Substitutions in a minibinder against a Roadblock/LAMTOR2 domain-containing protein

The target was a Roadblock/LAMTOR2 domain-containing protein from Nitrososphaerota, possibly a single domain of it.

Target sequence: MLLTPPQYIVLNKVCESILNVNKKICFAAVINERGRVLQSKDRMGIIDCMPTTKQDMFFMEYSLRQNMRKEFDDDFGDVRYTYTEREKETLFTFPLDNHLIIIACRSGVNPVSFSRKIISIIDQCKIKLDLEKNIDGRLEKQSGRWICK

Starting minibinder: MDLEDMSREQLLEEGEKTIKAANEFIEKYKGTKHAKIIKGYANDLKLFRRRAIEATKKGDEKRAKFYFHLLLIAIDQIQRLIEMFRAEH

In silico complex, binder last:
Amino acid sequence: MLLTPPQYIVLNKVCESILNVNKKICFAAVINERGRVLQSKDRMGIIDCMPTTKQDMFFMEYSLRQNMRKEFDDDFGDVRYTYTEREKETLFTFPLDNHLIIIACRSGVNPVSFSRKIISIIDQCKIKLDLEKNIDGRLEKQSGRWICK
Amino acid sequence: MDLEDMSREQLLEEGEKTIKAANEFIEKYKGTKHAKIIKGYANDLKLFRRRAIEATKKGDEKRAKFYFHLLLIAIDQIQRLIEMFRAEH
Repeated sequence: MLLTPPQYIVLNKVCESILNVNKKICFAAVINERGRVLQSKDRMGIIDCMPTTKQDMFFMEYSLRQNMRKEFDDDFGDVRYTYTEREKETLFTFPLDNHLIIIACRSGVNPVSFSRKIISIIDQCKIKLDLEKNIDGRLEKQSGRWICK
Repeated sequence: MDLEDMSREQLLEEGEKTIKAANEFIEKYKGTKHAKIIKGYANDLKLFRRRAIEATKKGDEKRAKFYFHLLLIAIDQIQRLIEMFRAEH
């Protein structure tokens, strides 16, 4: 499942922007619905040091569980974010369209203020991705030949 | 054929084949951590497949679409896990 070059650039910038929020961020990754990594930055090598099978299992679990949570969107609204505090790391997740952003931080980060900063970055990414789709749709709408079809 | 290109009928059949492959793996490597992991994923696949069928029978298209999507993901992940785990044995 391949991204277009503009989409790849946007996701790369998201990962870079996330890492710049706080020095305690160890890695940031964007995964698709199947748990395949689309873009990642791993400052501390925490994920890269794992065997490949273990890395894949980590991302597979997150993608599957995130998709299962969507069953309750009609009842409780969309998930804004989640976090899991472990002894060594706090793991955050943020939905981005059909993708999932996963962030690992060292302990001691304030989860509420941190999450608000990350959501702001994600919202800018969504705007850029939506603008790319709207540019394609605008060309169709502004072309009479396309609309008549 | 990629899973994304399969019809709903084809996904149900692929799900059944994947359950069979998972059961064979679980029996061959009985008692190992890998077999336990595959069993957990296979249980999820069975649930999603059953619910996709139920939603289709009820005409609940939104729920059917949702569980067919989960079924596709579970099939992909189990097939990947089996392949990776066999390479380690």

All structures and effects described here were predicted by computation, and none was measured in an experiment.

Round 1. Predicted engagement of the target by the p.Lys62Leu variant waned sharply. Lys62, in the binder's third helix, had formed a salt bridge with target Asp74. Leucine has no charge to offer a carboxylate, so the loss of that pairing was a plausible cause, although the variant could not be placed on the target reliably enough to check. The starting sequence remained the working design.

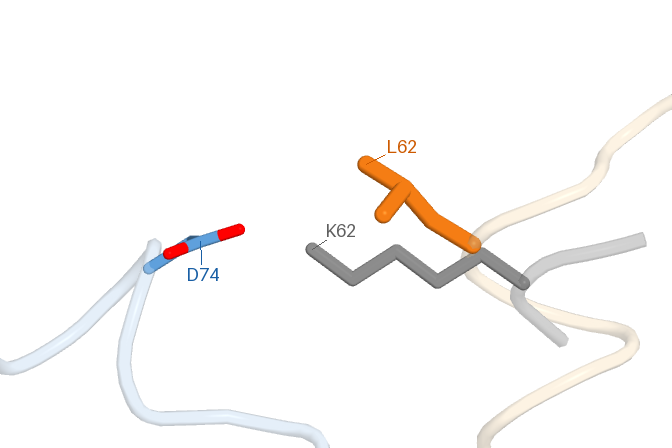
Binder p.Lys62Leu beside target Asp74, with the old side chain in gray, the new one in orange and target residues in blue. These views use one predicted model apiece and draw its polar contacts as dashes; the description keeps to bonds found in a majority of the models.

Round 2. Once p.Glu4Pro/p.Asp76Asn was in the sequence, expected affinity was far lower. Glu4, in the binder's opening loop, and Asp76, in its third helix, had both rested against target Arg34 and formed salt bridges with it, and Asp76 had also paired with target Arg36. No dependable binding arrangement emerged for the variant. Removing negative charge opposite these arginines probably mattered, but the shares of the two substitutions could not be separated. Both were discarded.

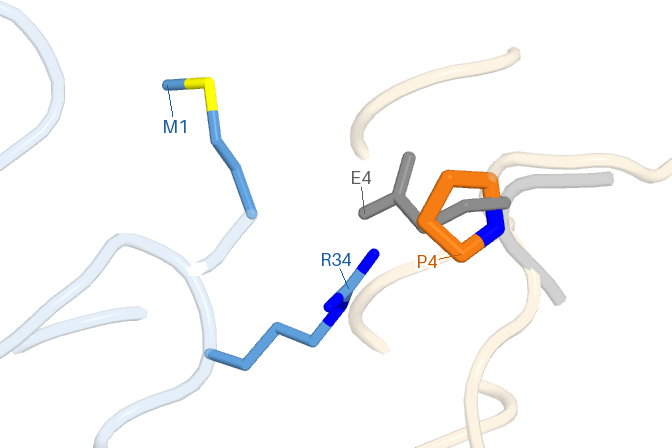
Binder p.Glu4Pro, shown with target Met1 and Arg34.

Round 3. The p.Asp44Leu binder was predicted to bind more strongly than the working design. Asp44, in the second helix, had only grazed target Leu64, whereas the leucine settled against target Met68. A carboxylate is costly to withdraw from water beside such nonpolar side chains, and a hydrocarbon presumably suited this patch better. The substitution was carried forward into the working design.

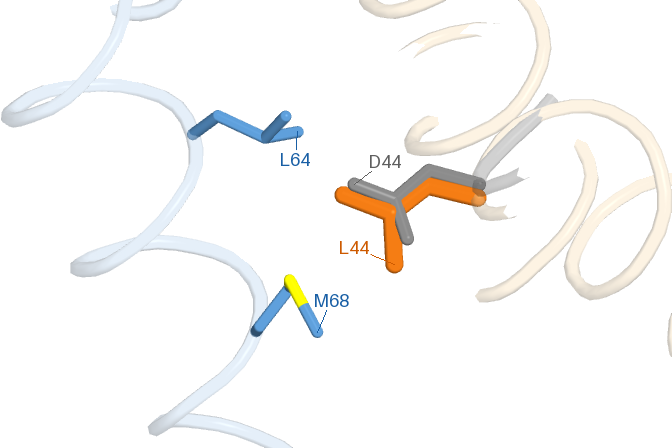
Binder p.Asp44Leu, shown with target Leu64 and Met68.

Round 4. Modelled engagement by the p.Arg80Thr variant weakened. From the third helix, Arg80 had donated a hydrogen bond to the backbone of target Arg34 and lain against target Arg36 and Met60. The short threonine kept only the Met60 contact. The substitution did remove a positive charge close to Arg36, but the arginine's reach and hydrogen bonding apparently outweighed any repulsion, and Arg80 stayed.

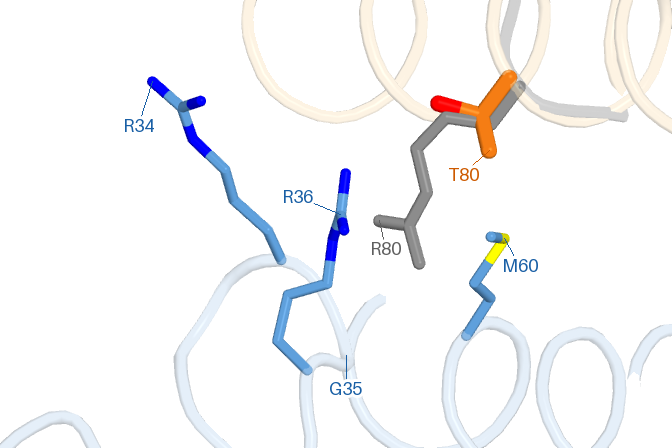
Binder p.Arg80Thr, shown with target Arg34, Gly35, Arg36 and Met60.

Round 5. With p.Phe48Tyr/p.Leu72Phe in place, computed affinity was lower. Phe48, in the second helix, had sat against target Leu64 and Met68, which the tyrosine merely brushed. In the third helix, Phe72 made fuller contact with target Arg34 than the leucine had. A hydroxyl may have been unwelcome at the nonpolar patch, though this round could not assign the loss to either substitution. Neither was kept.

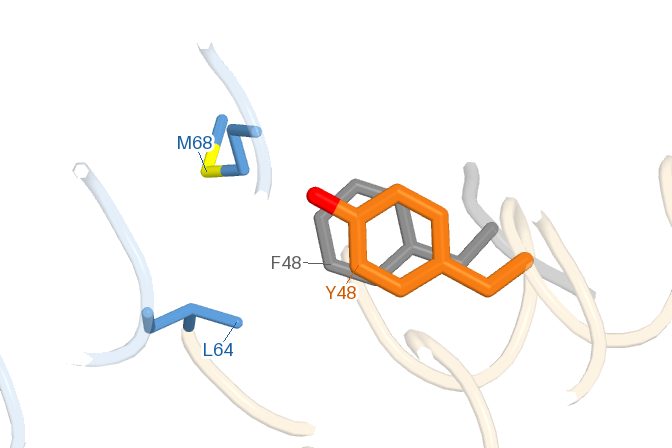
Binder p.Phe48Tyr, shown with target Leu64 and Met68.

Round 6. The p.Gln77Glu/p.Glu88Pro binder was expected to bind more weakly than the working design. Gln77, in the middle of the third helix, had hydrogen-bonded to the backbone of target Arg34 and Met60. Glutamate, which ordinarily cannot donate hydrogen bonds, lost these while still touching Met60 and bonding to target Ser63. Near the helix end, proline gave up the hydrogen bond and close contact that Glu88 had made with target Thr53. Either loss could have contributed, and the pair was dropped.

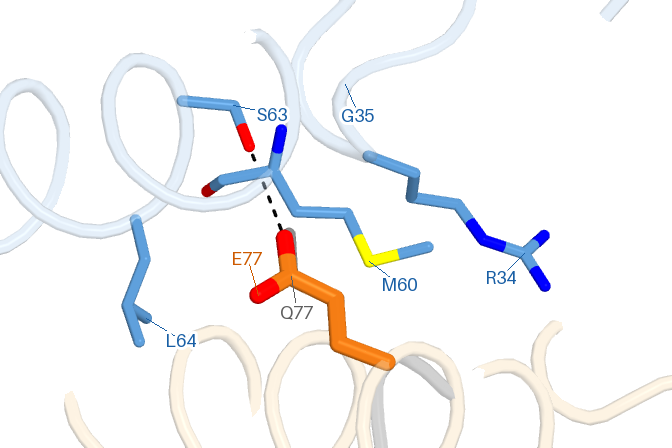
Binder p.Gln77Glu, shown with target Arg34, Gly35, Met60, Ser63 and Leu64.

Round 7. Predicted engagement by the p.Arg86Tyr variant persisted essentially unchanged. Position 86 lay late in the third helix, and neither arginine nor tyrosine made lasting contact with the target from there. The aromatic ring evidently had no partner to exploit, and the working design kept Arg86.

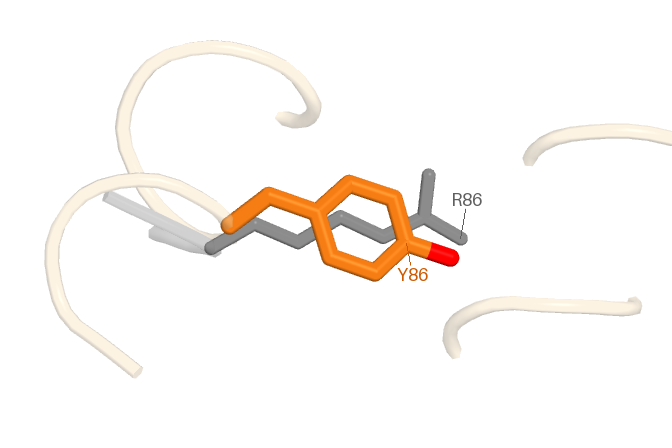
Binder p.Arg86Tyr, with no target residue near enough to be drawn.

Round 8. Once p.His69Lys was introduced, modelled affinity was about the same. His69, in the third helix, had leaned on target Glu33 and hydrogen-bonded to it. Lysine maintained the contact and formed a salt bridge instead. The glutamate seemed to accept either partner, perhaps because the added attraction was offset by the cost of ordering and desolvating a flexible, charged side chain. His69 was retained.

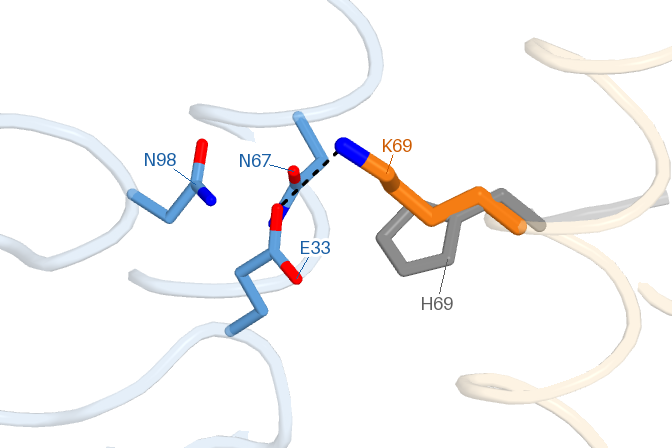
Binder p.His69Lys, shown with target Glu33, Asn67 and Asn98.

Round 9. The p.Tyr41Glu binder was predicted to bind far more weakly than the working design. The ring of Tyr41, in the second helix, had covered target Leu64, which the glutamate scarcely reached. Elsewhere, binder Gln77 lost its hydrogen bond to the backbone of target Arg34. Replacing a broad aromatic surface with a charge thus appeared both to mismatch the leucine and to unsettle the wider fit. The substitution was rejected.

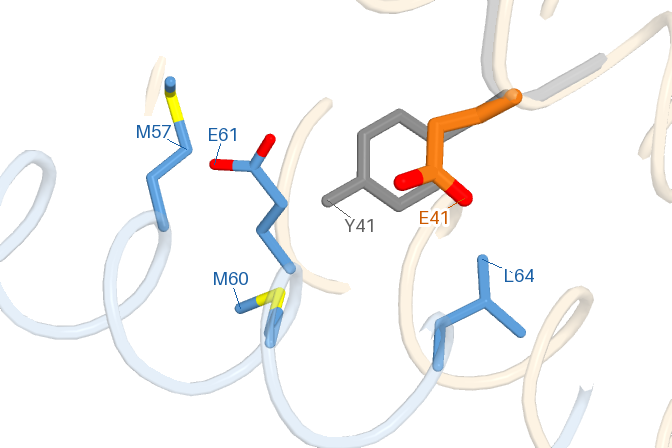
Binder p.Tyr41Glu, shown with target Met57, Met60, Glu61 and Leu64.

Round 10. Computed engagement by the p.Leu72Phe/p.Glu88Leu variant held roughly steady. Phe72 again lay against target Arg34, while Leu88 preserved contact with target Thr53 but could not hydrogen-bond to it. Both substitutions may have been neutral, or a gain may have cancelled a loss. The tolerance of Phe72 here pointed toward Tyr48 as the liability in round 5, without proving it. The working design was left as it was.

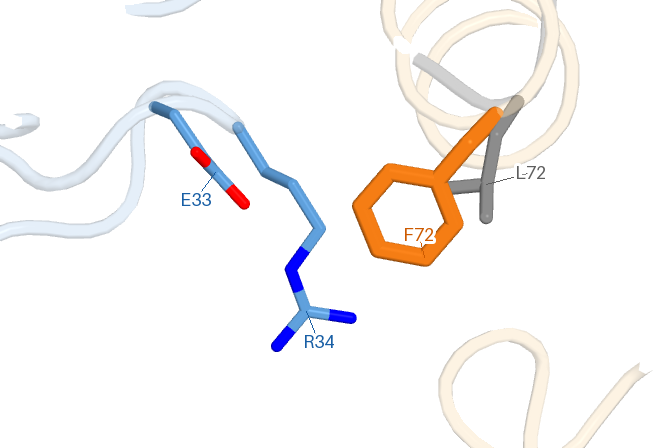
Binder p.Leu72Phe, shown with target Glu33 and Arg34.

Round 11. With p.Glu83Lys in the sequence, expected affinity was little changed. This third-helix position had no sustained contact with the target before or after the substitution. Even a reversal of charge seemed to matter little without a partner close by, and it was not adopted.

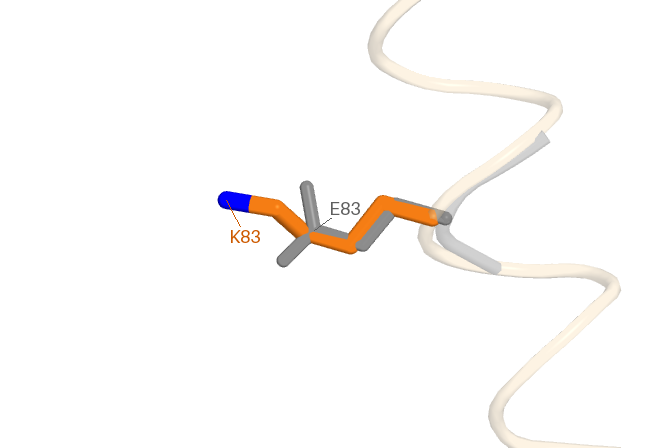
Binder p.Glu83Lys, with no target residue near enough to be drawn.

Round 12. The p.Phe48Thr binder was modelled as binding more weakly than the working design. The small threonine lost the phenylalanine's hold on target Leu64 and Met68. Binder Leu44 gained contact with Leu64, but this did not make up the difference. Taken with round 5, the result suggested that position 48 needed a side chain both large and nonpolar, and Phe48 stayed.

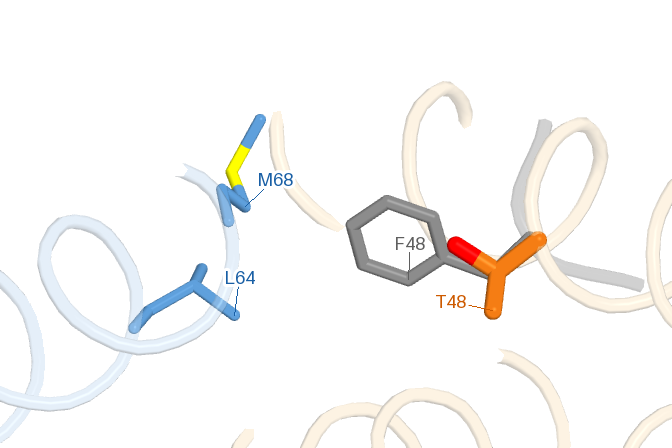
Binder p.Phe48Thr, shown with target Leu64 and Met68.

Round 13. Predicted engagement by the p.Arg51Lys/p.Leu72Trp variant declined. Arg51, in the second helix, had formed a salt bridge with target Glu71, which the shorter lysine failed to maintain despite carrying the same charge. Trp72 spread across target Glu33 and Arg34, where leucine had hardly made contact. The missing bridge or the bulk of the indole could have been responsible, and neither substitution was carried forward.

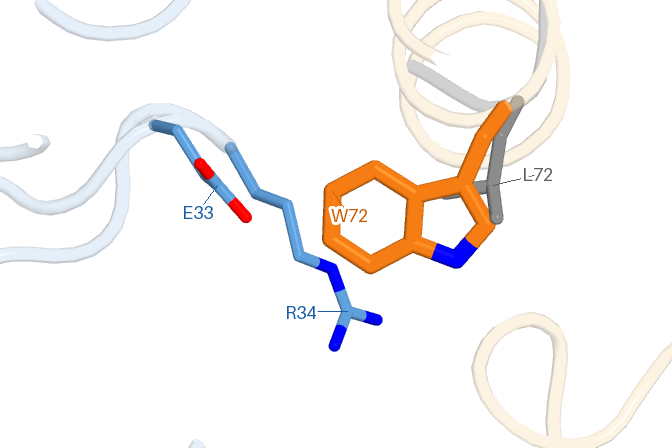
Binder p.Leu72Trp, shown with target Glu33 and Arg34.

Round 14. Once p.Leu81Trp was present, computed affinity was much lower. Leu81, in the third helix, had fitted against target Met60, whereas the tryptophan met target Met57 instead. Binder Phe85 lost its own contact with Met57, and binder Phe48 parted from target Leu64. The indole was probably too large for the space and disturbed other nonpolar contacts, so Leu81 remained.

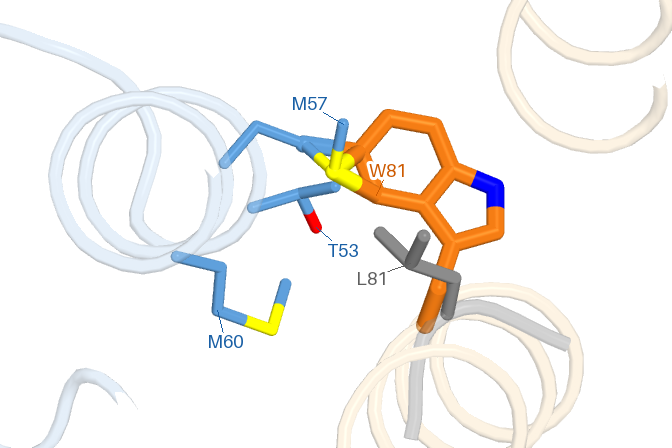
Binder p.Leu81Trp, shown with target Thr53, Met57 and Met60.

Round 15. The p.Lys33Glu/p.Tyr67Gln binder was predicted to bind more strongly than the working design. Binder position 33, in the second helix, made no persistent contact with the target as either lysine or glutamate. In the third helix, Tyr67 had hydrogen-bonded to target Glu71, which the glutamine only skimmed. These contacts did not explain the gain, and neither substitution could be credited alone. Both joined Leu44 in the working design.

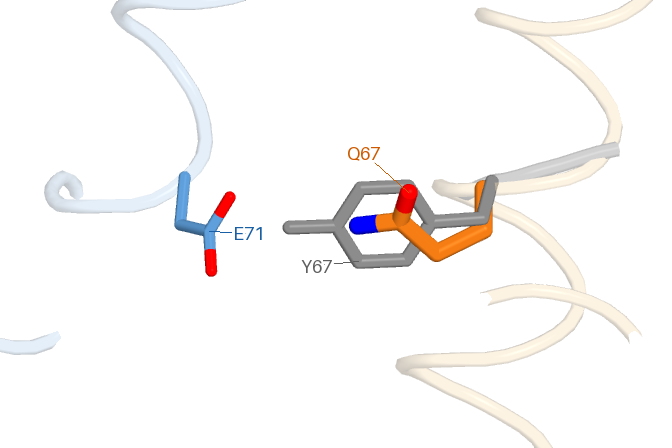
Binder p.Tyr67Gln, shown with target Glu71.

Round 16. Modelled engagement by the p.Ile73Tyr variant fell steeply. Ile73, in the third helix, had nestled against target Glu33 and Asn67. With tyrosine there, the position of the binder on the target became too uncertain to describe. The long, rigid ring may have overfilled a space suited to a compact side chain, and the substitution was discarded.

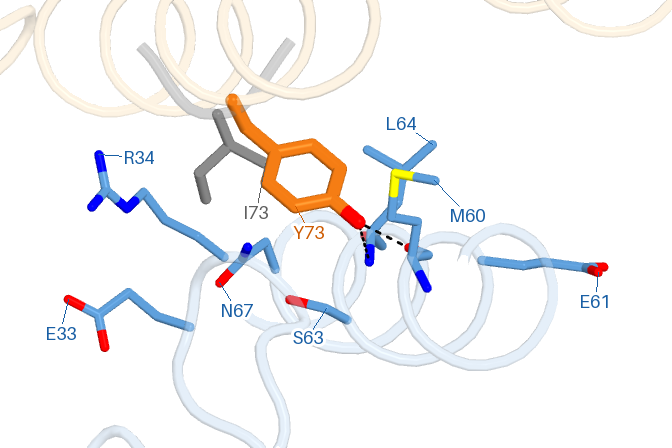
Binder p.Ile73Tyr, shown with target Glu33, Arg34, Met60, Glu61, Ser63, Leu64 and Asn67.

Round 17. With p.Glu4Gln in place, expected affinity was about the same. The glutamine in the opening loop still rested on target Arg34, although the salt bridge was gone. That bridge therefore seemed dispensable, possibly because binder Asp2 and Asp76 also served this arginine. By inference, the large loss in round 2 owed more to the proline, to Asn76 or to their combination than to the missing charge at position 4. Glu4 was kept.

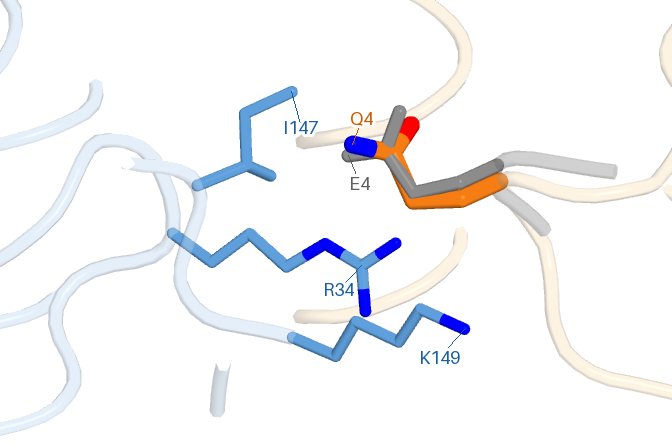
Binder p.Glu4Gln, shown with target Arg34, Ile147 and Lys149.

Round 18. The p.Gln77Leu binder was predicted to bind more weakly than the working design. Leucine lay against target Met60 and Leu64 but forfeited the hydrogen bonds to target Ser63 and to the backbone of Arg34 and Met60. Binder Leu72, Ile73 and Leu81 picked up contacts with target Arg34, Leu64 and Met57, respectively. The added packing apparently could not replace the glutamine amide, in keeping with round 6, and Gln77 stayed.

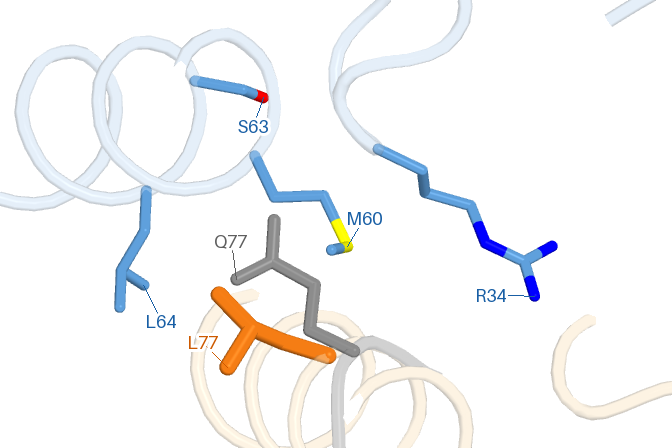
Binder p.Gln77Leu, shown with target Arg34, Met60, Ser63 and Leu64.

The best design overall carried p.Lys33Glu/p.Asp44Leu/p.Tyr67Gln. It was predicted to bind far better than the starting sequence, and its interface was modelled with confidence. None of the three new side chains was a prominent contact in that final model, including Leu44, which had met target Met68 when first introduced.

Final minibinder: MDLEDMSREQLLEEGEKTIKAANEFIEKYKGTEHAKIIKGYANLLKLFRRRAIEATKKGDEKRAKFQFHLLLIAIDQIQRLIEMFRAEH

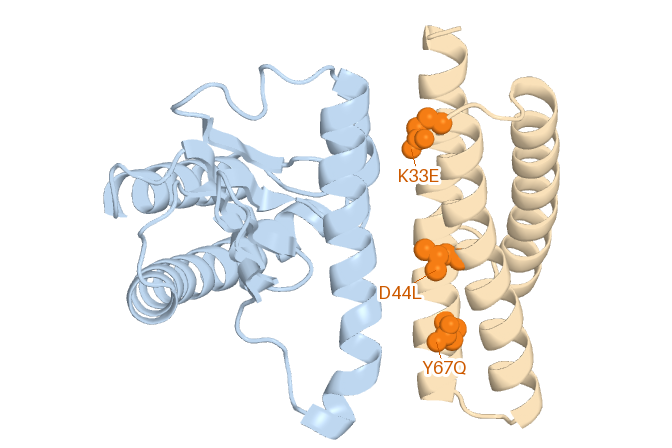
The whole final complex, with the target in pale blue, the binder in pale orange and the side chains that differ from the start as orange spheres.

Against this target, the predictions favored nonpolar side chains of the proper size along the helical surface bearing Met57, Met60, Leu64 and Met68. On the binder, that meant an aromatic ring at position 41, phenylalanine at 48, leucine at 81 and leucine in preference to aspartate at 44, together with a compact isoleucine at 73 against target Glu33 and Asn67. Binder Ile37, Phe66, Leu70, Met84 and Phe85 completed the packing but were never varied.

Among polar contacts, the predictions favored binder Gln77 and Arg80 as hydrogen-bond donors to the target backbone at Arg34, and Lys62 as a positive partner for target Asp74. Less directly, they supported an acid at binder position 76 facing target Arg34 and Arg36, and arginine at 51 for target Glu71, since both were changed only alongside another residue. Binder positions 4, 69, 83 and 86 tolerated the single substitutions tried, without predicted benefit.

The predictions disfavored bulky aromatics at binder positions 73 and 81, a charge at 41, short side chains at 48 and 80, and the exchange of Lys62 or Gln77 for leucine. Larger rings at position 72 added contact but never came with a predicted gain.